Designing a minibinder for a DUF559 domain-containing protein

The target is a DUF559 domain-containing protein from Dietzia.

Target sequence: MRTPRREAAFVRAIYGGEPFLVNSALAAGILTRQDLRTRFRRLHPRVYVRASAELDTAQTIRAAWLWGGPRSVICGGAAGYLAGEAYFGEELVRQEVQLWRPSWRSPPPGIAVRKWTATPEHVLWQGMAVTTPARTAIDLARHLGSDIRAVAALDSMCRSGGTDPDAIAGAAFAMAGQTGVRRVLGLLPAVDPLAESPKESELRLLMRRTDLPMFVSQVEVRDESGGLVSRLDLANRRWKVGLQYDGHEHLTRARRDADSVAMLRLASLGWEVRRVTQGLLNTPRTLTRFVHGAFEKQGWEQPGRQGRPR

Starting binder sequence: MPPFIKEFRNKKGHKVFVRYDPSTKTLLIYVNGVYIELEGVTLENPDDISREELRRILEEHGIDPDEIL

The two are predicted to dock like this:
Amino acid sequence: MRTPRREAAFVRAIYGGEPFLVNSALAAGILTRQDLRTRFRRLHPRVYVRASAELDTAQTIRAAWLWGGPRSVICGGAAGYLAGEAYFGEELVRQEVQLWRPSWRSPPPGIAVRKWTATPEHVLWQGMAVTTPARTAIDLARHLGSDIRAVAALDSMCRSGGTDPDAIAGAAFAMAGQTGVRRVLGLLPAVDPLAESPKESELRLLMRRTDLPMFVSQVEVRDESGGLVSRLDLANRRWKVGLQYDGHEHLTRARRDADSVAMLRLASLGWEVRRVTQGLLNTPRTLTRFVHGAFEKQGWEQPGRQGRPR
Amino acid sequence: MPPFIKEFRNKKGHKVFVRYDPSTKTLLIYVNGVYIELEGVTLENPDDISREELRRILEEHGIDPDEIL
């Protein structure tokens, strides 16, 4: 190992804006205490960065890991972000970076500590221990209080976070007896990696709790020439019923006009498509009647309850 | 002997996870949201289980093996 090369890289990283352990830099003689006061700022106890630096998400995670020490394992939203999870990780990191540690240490603002009883399953990411994608999914899901948010996190980790329901089940089963793990195992049948937002996951789960025909995610509807007409968030192909969450995509006249054309073309292909607002998600009984009406229009008949003895 | 975990694939295509702890004689089974715990189980081999032995154990405990395997 070449010490001068490592020192030069360390110097370049520090002056390039990477967070660092202050004692390491002082011991190496690459900055003085006056440099520290005038050119650097403290992020956490023992952790500094150049005063002018604005940290990106990965650097925020690294700063927290440096504070936690080399036995820390990055978990939660930070681990999801590093694995490629697109919907929760960055926001969760802004709130706090979660670390598994073998012993408790009172965290500064922006860091949360969870004490382990056994070393979490992990990989190395740029020299930092990070929970595996499957373990990350379990930790995210079991620490969220709502089944809807838990399934949305599982969906997202399966979509872009580098895991799948079988991998999650295997990791969870190895953790049998831990708090929240059996709940995660029970949620796995509801996971759909095709969901592209937490709102799609929520809508799917609300529909799954009804007697209505089952929906699948991200259904492409194509015209007779094979041209894409629309991609429906949820659809039932048999009855040609589609659901779209109204996600504020109508920002321009051109986009509004294109959406109107798509709706007309969907109708001409026999589809009954309903747009679902946040207000409807907040009123599940009204949502259910709204969607029920779409199925009825398409010829579906709810199974009868007649003839029951008392 | 320490617990072991073994996987099977059932005819519906789902992975079936099985964990046996010889010290407590507890057999845990998971498939597609279904979690089963069986007590008082003694395996022919304390560190392995076959599909055939698992089927027999399920039947002895009143569980339809076709629901699992």

All structures and binding outcomes here are computed predictions, and none comes from an assay.

1. What does I5->Y, in the binder's first strand, do? The predicted effect is large and positive, making this the working design. Isoleucine lies against target A174, whereas tyrosine meets target F173, plausibly a favorable pairing of aromatic rings. Binder R19 gains contact with target A176 and a hydrogen bond to the F173 backbone, and binder F17 reaches target D166. Binder R9 and K15 lose D166, and binder Y30 loses its hydrogen bond to the target's L185 backbone, so the benefit may reflect a wider resettling.

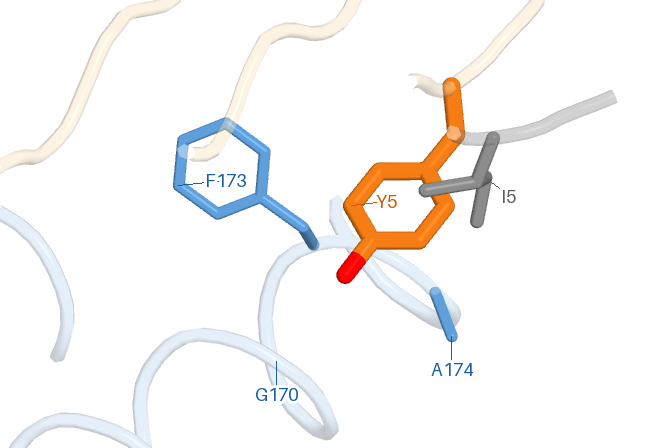
I5->Y beside target G170, F173 and A174, with the old side chain gray, the new one orange and target residues blue. Here and below, any dashes link polar atoms that lie close in one sampled model; the description keeps to bonds found in a majority of the models.

2. How does Y5->F/F17->Q, in the first and second strands, fare? Its predicted effect is strongly negative, and it is dropped. The binder can no longer be placed reliably. Its F17 covers target D166, A169, G170 and F173, a largely nonpolar patch that glutamine probably suits poorly, though losing the Y5 hydroxyl may also matter.

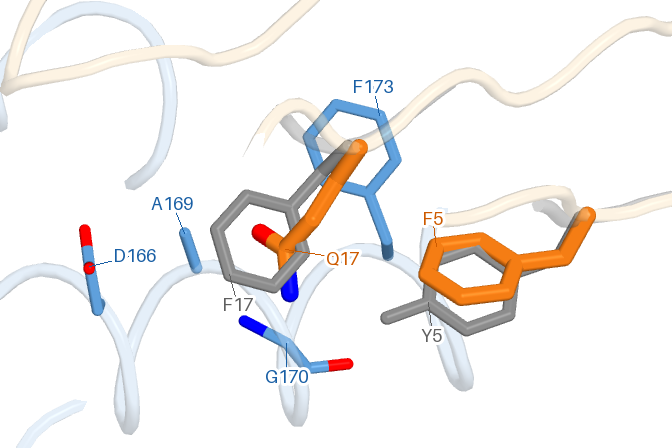
Y5->F/F17->Q laid onto the earlier pose, with target D166, A169, G170 and F173.

3. What follows from T26->L/L28->W, both in the third strand? A large negative effect is predicted, so the working design stays. Binder position 26 only grazes target R182 with either residue. Tryptophan keeps L28's contacts with target F173 and R182 and adds A176 and L185, but binder Y35 loses target P189. The extra bulk may displace a useful neighbor, although the changes are not tested separately.

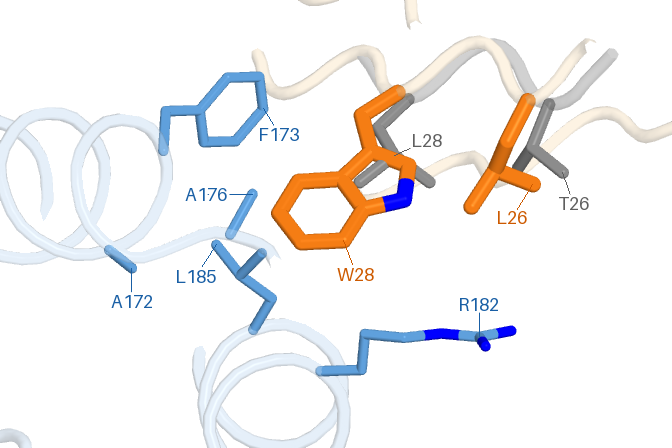
T26->L/L28->W near target F173, A176, R182 and L185.

4. What happens when F17->Y adds a hydroxyl to the second strand? The prediction is sharply negative, and phenylalanine is retained. Tyrosine still covers target A169, G170 and F173 and hydrogen-bonds to the D166 backbone, while binder Y35 loses target F173. The new bond may not repay the cost of burying a polar group and shifting the fit.

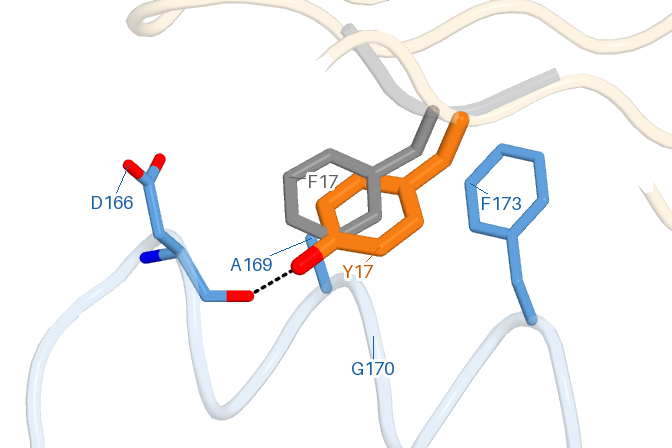
F17->Y with target D166, A169, G170 and F173.

5. Where does L28->F/Y35->V, in the third and fourth strands, lead? It has a large negative predicted effect and is set aside. In the working design, L28 touches target F173 and R182, and Y35 spans target F173, L185, G186 and P189. Valine is probably too short for that span, and phenylalanine may crowd position 28, but the variant has no dependable placement to check this against.

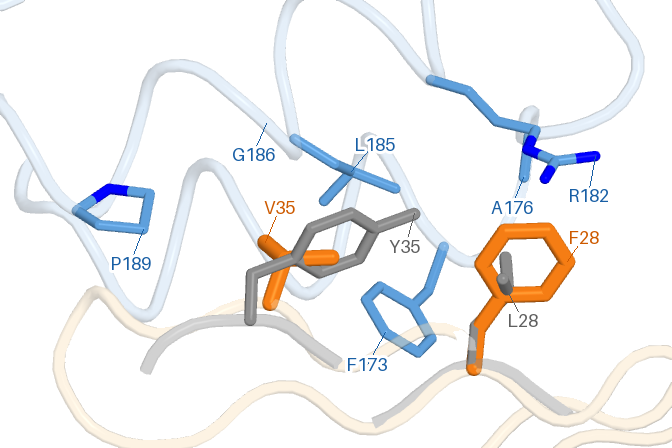
L28->F/Y35->V laid onto the earlier pose, with target F173, R182, L185, G186 and P189.

6. What comes of R19->D/Y35->F, in the second and fourth strands? The predicted effect is strongly negative, and neither change is kept. Aspartate still touches target F173 but lacks arginine's hydrogen bond to that backbone and its reach to A176, as suits a short side chain with no comparable donor. Binder position 35 loses target F173, and binder E37 gains contact with target R182 as binder L28 loses it. Either change could be responsible.

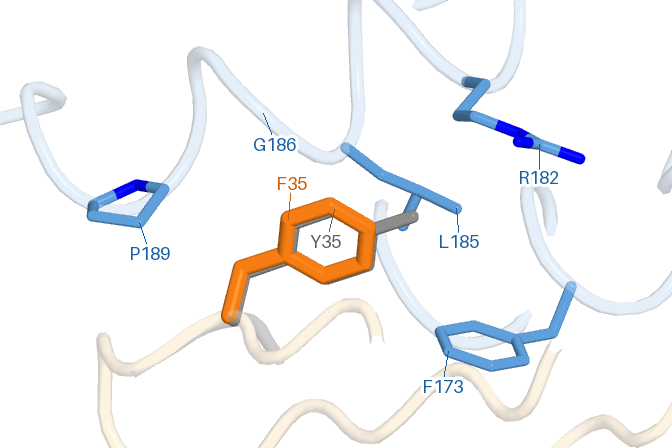
Y35->F with target F173, R182, L185, G186 and P189.

7. How does Y35->R, alone in the fourth strand, compare with the working design? Its effect is predicted to be large and negative, so tyrosine stays. No trustworthy bound arrangement emerges. A flexible, charged side chain apparently cannot replace a flat ring over target F173, L185, G186 and P189.

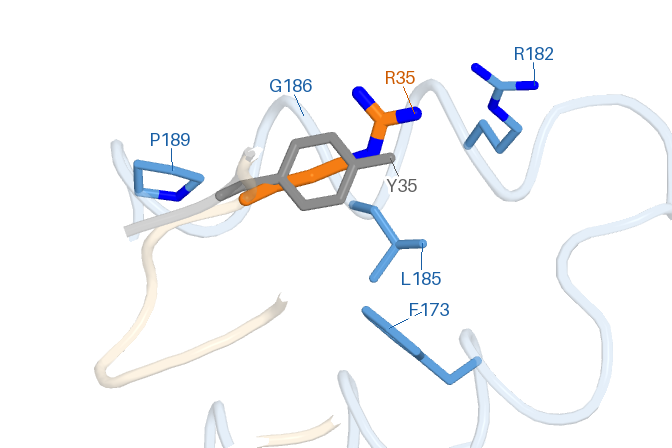
Y35->R laid onto the earlier pose, with target F173, R182, L185, G186 and P189.

8. What about L28->F/Y35->K, in the third and fourth strands? The pair is strongly negative in the prediction and is discarded. The binder's position becomes uncertain, leaving the new contacts unknown. Lysine may share arginine's mismatch with the nonpolar patch under binder Y35, while the share due to F28, replacing the leucine beside target F173 and R182, is unresolved.

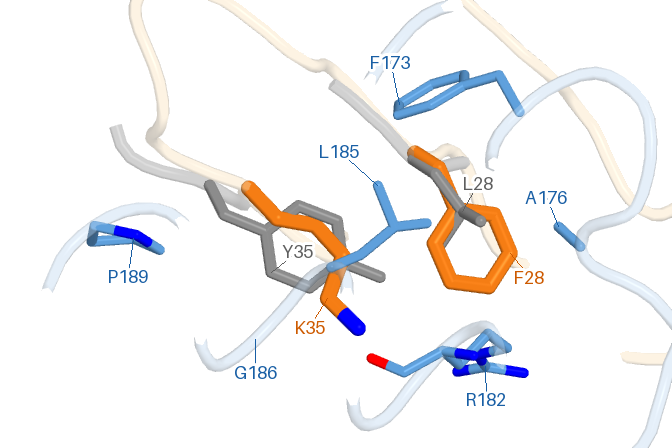
L28->F/Y35->K laid onto the earlier pose, with target F173, R182, L185, G186 and P189.

9. What does T26->E/Y30->W do in the third strand? The predicted effect is positive, and both changes enter the working design. Where threonine only brushes target R182, glutamate forms a salt bridge. Tryptophan keeps tyrosine's contacts with target A169, F173 and L188, extends to P165 and P189, and hydrogen-bonds to D166. Binder Y35 also gains a hydrogen bond to target R182. Charge pairing and broader nonpolar coverage may both help, but this round cannot separate them.

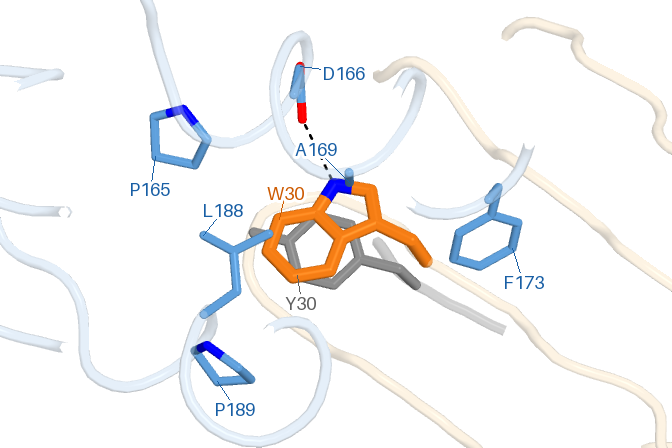
Y30->W among target P165, D166, A169, F173, L188 and P189.

10. How does exchanging rings in the second and fourth strands, F17->W/Y35->H, turn out? A large negative predicted effect leaves the working design as it is. The complex cannot be modelled with confidence. Tryptophan may be too large for F17's place over target A169 and G170, and the smaller, more polar histidine may cover target L185 and P189 poorly.

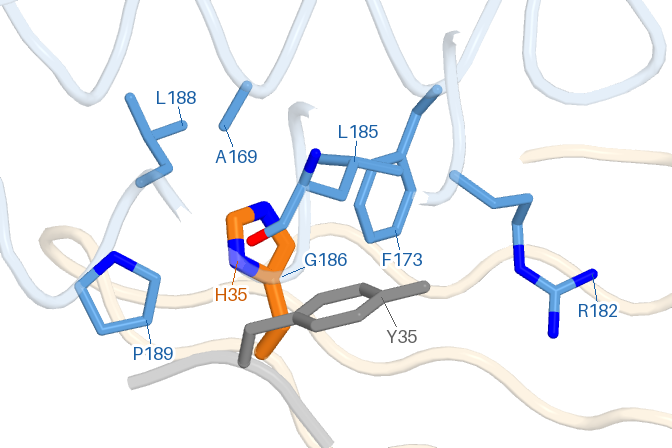
Y35->H laid onto the earlier pose, with target F173, R182, L185, G186 and P189.

11. What results from K15->P/I29->V, in the second and third strands? The predicted effect is heavily negative, and the pair is dropped. Binder K15 only skims target D166, as binder I29 does target F173, yet the variant has no reliable placement. These contacts do not explain the result; a disturbance of the binder's own sheet is one possibility.

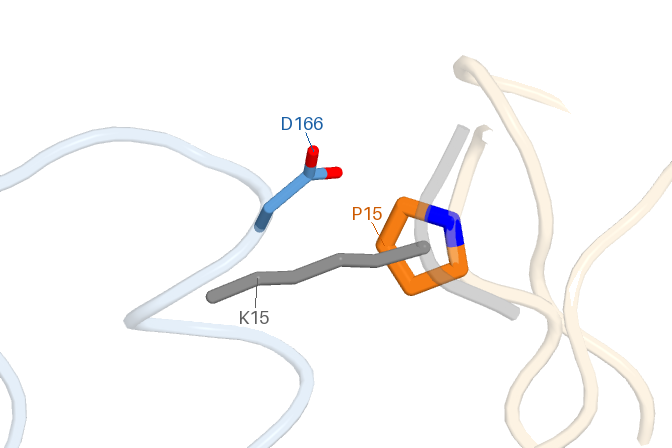
K15->P beside target D166.

12. What happens with F17->L/V18->A, neighbors in the second strand? The effect is predicted to be negative, and neither is carried forward. Leucine retains target A169 and F173 but gives up D166 and G170, and binder Y35 loses its hydrogen bond to target R182. Binder position 18 hardly meets target F173 before or after. Reduced coverage of the helix or looser packing within the binder could account for the decline.

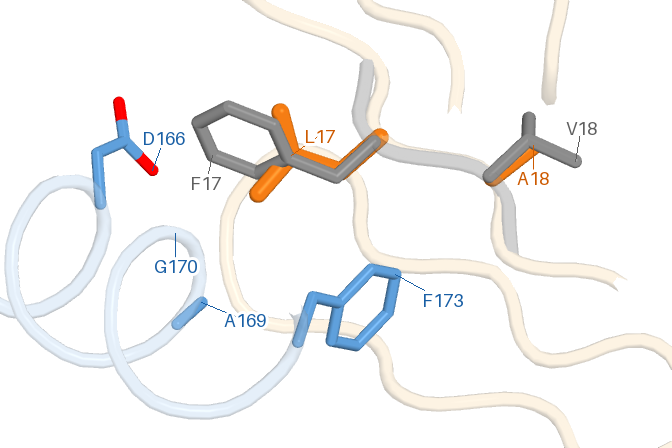
F17->L/V18->A with target D166, A169, G170 and F173.

13. How does Y5->V/K15->P, in the first and second strands, fare? Its predicted effect is positive, and it becomes the working design. Valine maintains contact with target F173, so a ring at binder position 5 appears unnecessary here. Proline rests against target D166, which lysine only skims, while binder F17 loses that contact. Neither change earns the credit alone. Since K15->P also occurs in round 11, the loss there probably involves I29->V or the surrounding sequence.

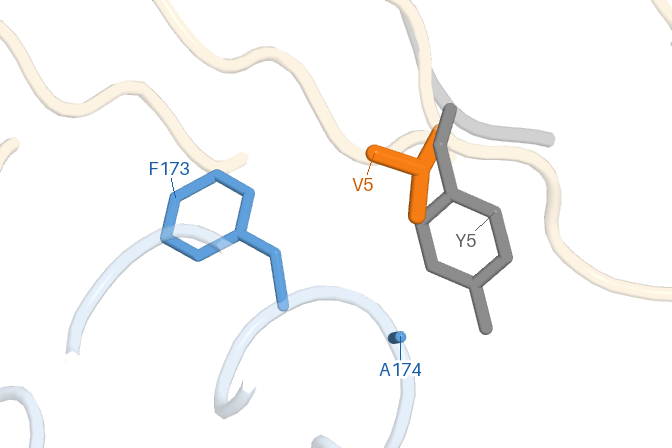
Y5->V near target F173 and A174.

14. What does Y35->F do by itself in the fourth strand? The predicted effect is about neutral, and the working design keeps tyrosine. Phenylalanine covers the same target F173, L185, G186 and P189 and touches R182 without the hydrogen bond. The ring thus seems to matter more than its hydroxyl. This points toward R19->D as the trouble in round 6, though the background differs.

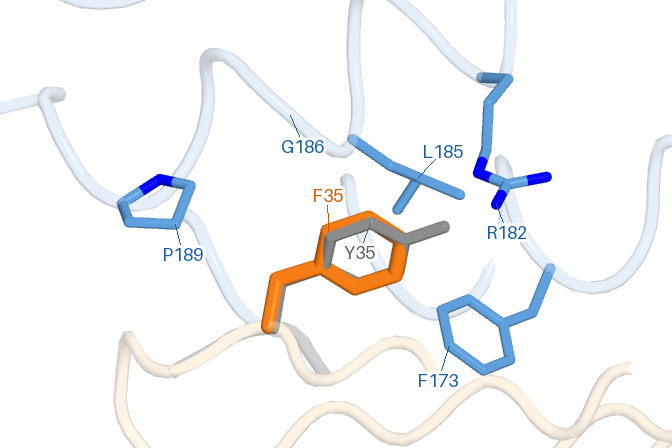
Y35->F beside target F173, R182, L185, G186 and P189.

15. What comes of P15->N/R19->Q in the second strand? A negative effect is predicted, and the working design stands. Asparagine loses proline's contact with target D166 and finds no lasting replacement, whereas glutamine preserves arginine's contacts with target F173 and A176, including the backbone hydrogen bond. Binder P3 gains target A176, and binder F17 loses target A169. The contacts suggest position 15 as the likelier cause, without clearing position 19.

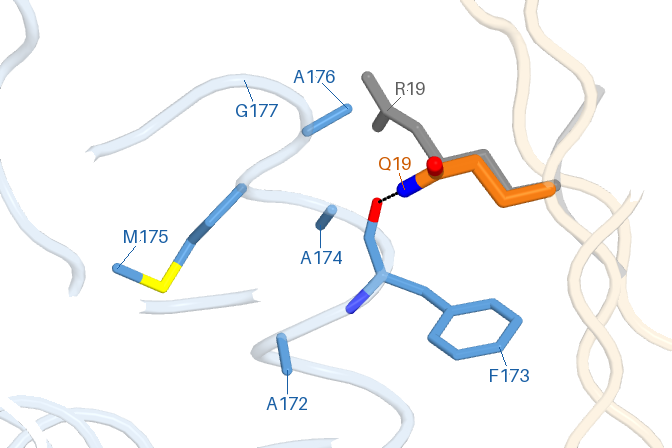
R19->Q near target F173, A174, M175 and A176.

The best design overall comes from round 13 and carries I5->V/K15->P/T26->E/Y30->W. Relative to the start, the predicted effect is large and positive, and the interface is modelled with confidence.

Final binder sequence: MPPFVKEFRNKKGHPVFVRYDPSTKELLIWVNGVYIELEGVTLENPDDISREELRRILEEHGIDPDEIL

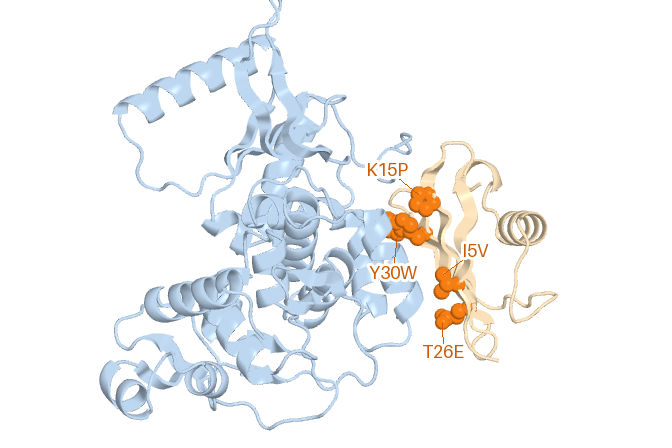
The whole final complex, with the target pale blue, the binder pale orange and side chains that differ from the start as orange spheres.

The predictions favor a sheet that surrounds target F173 with closely fitting, mostly nonpolar side chains. On the binder, that means phenylalanine at 17 over target A169 and G170, tryptophan at 30 reaching target P165, L188 and P189, and tyrosine or phenylalanine at 35 across target L185, G186 and P189, supported by V5 and L28. At the rim, they favor binder P15 against target D166, a hydrogen-bond donor such as arginine at 19 for the target's F173 backbone, and the acidic binder residues E26 and E37 paired with target R182. They disfavor tyrosine at binder position 17 and arginine at 35. On the less certain evidence of paired changes, they also discourage other replacements for F17, large rings at 28, aspartate at 19, and valine, lysine or histidine at 35.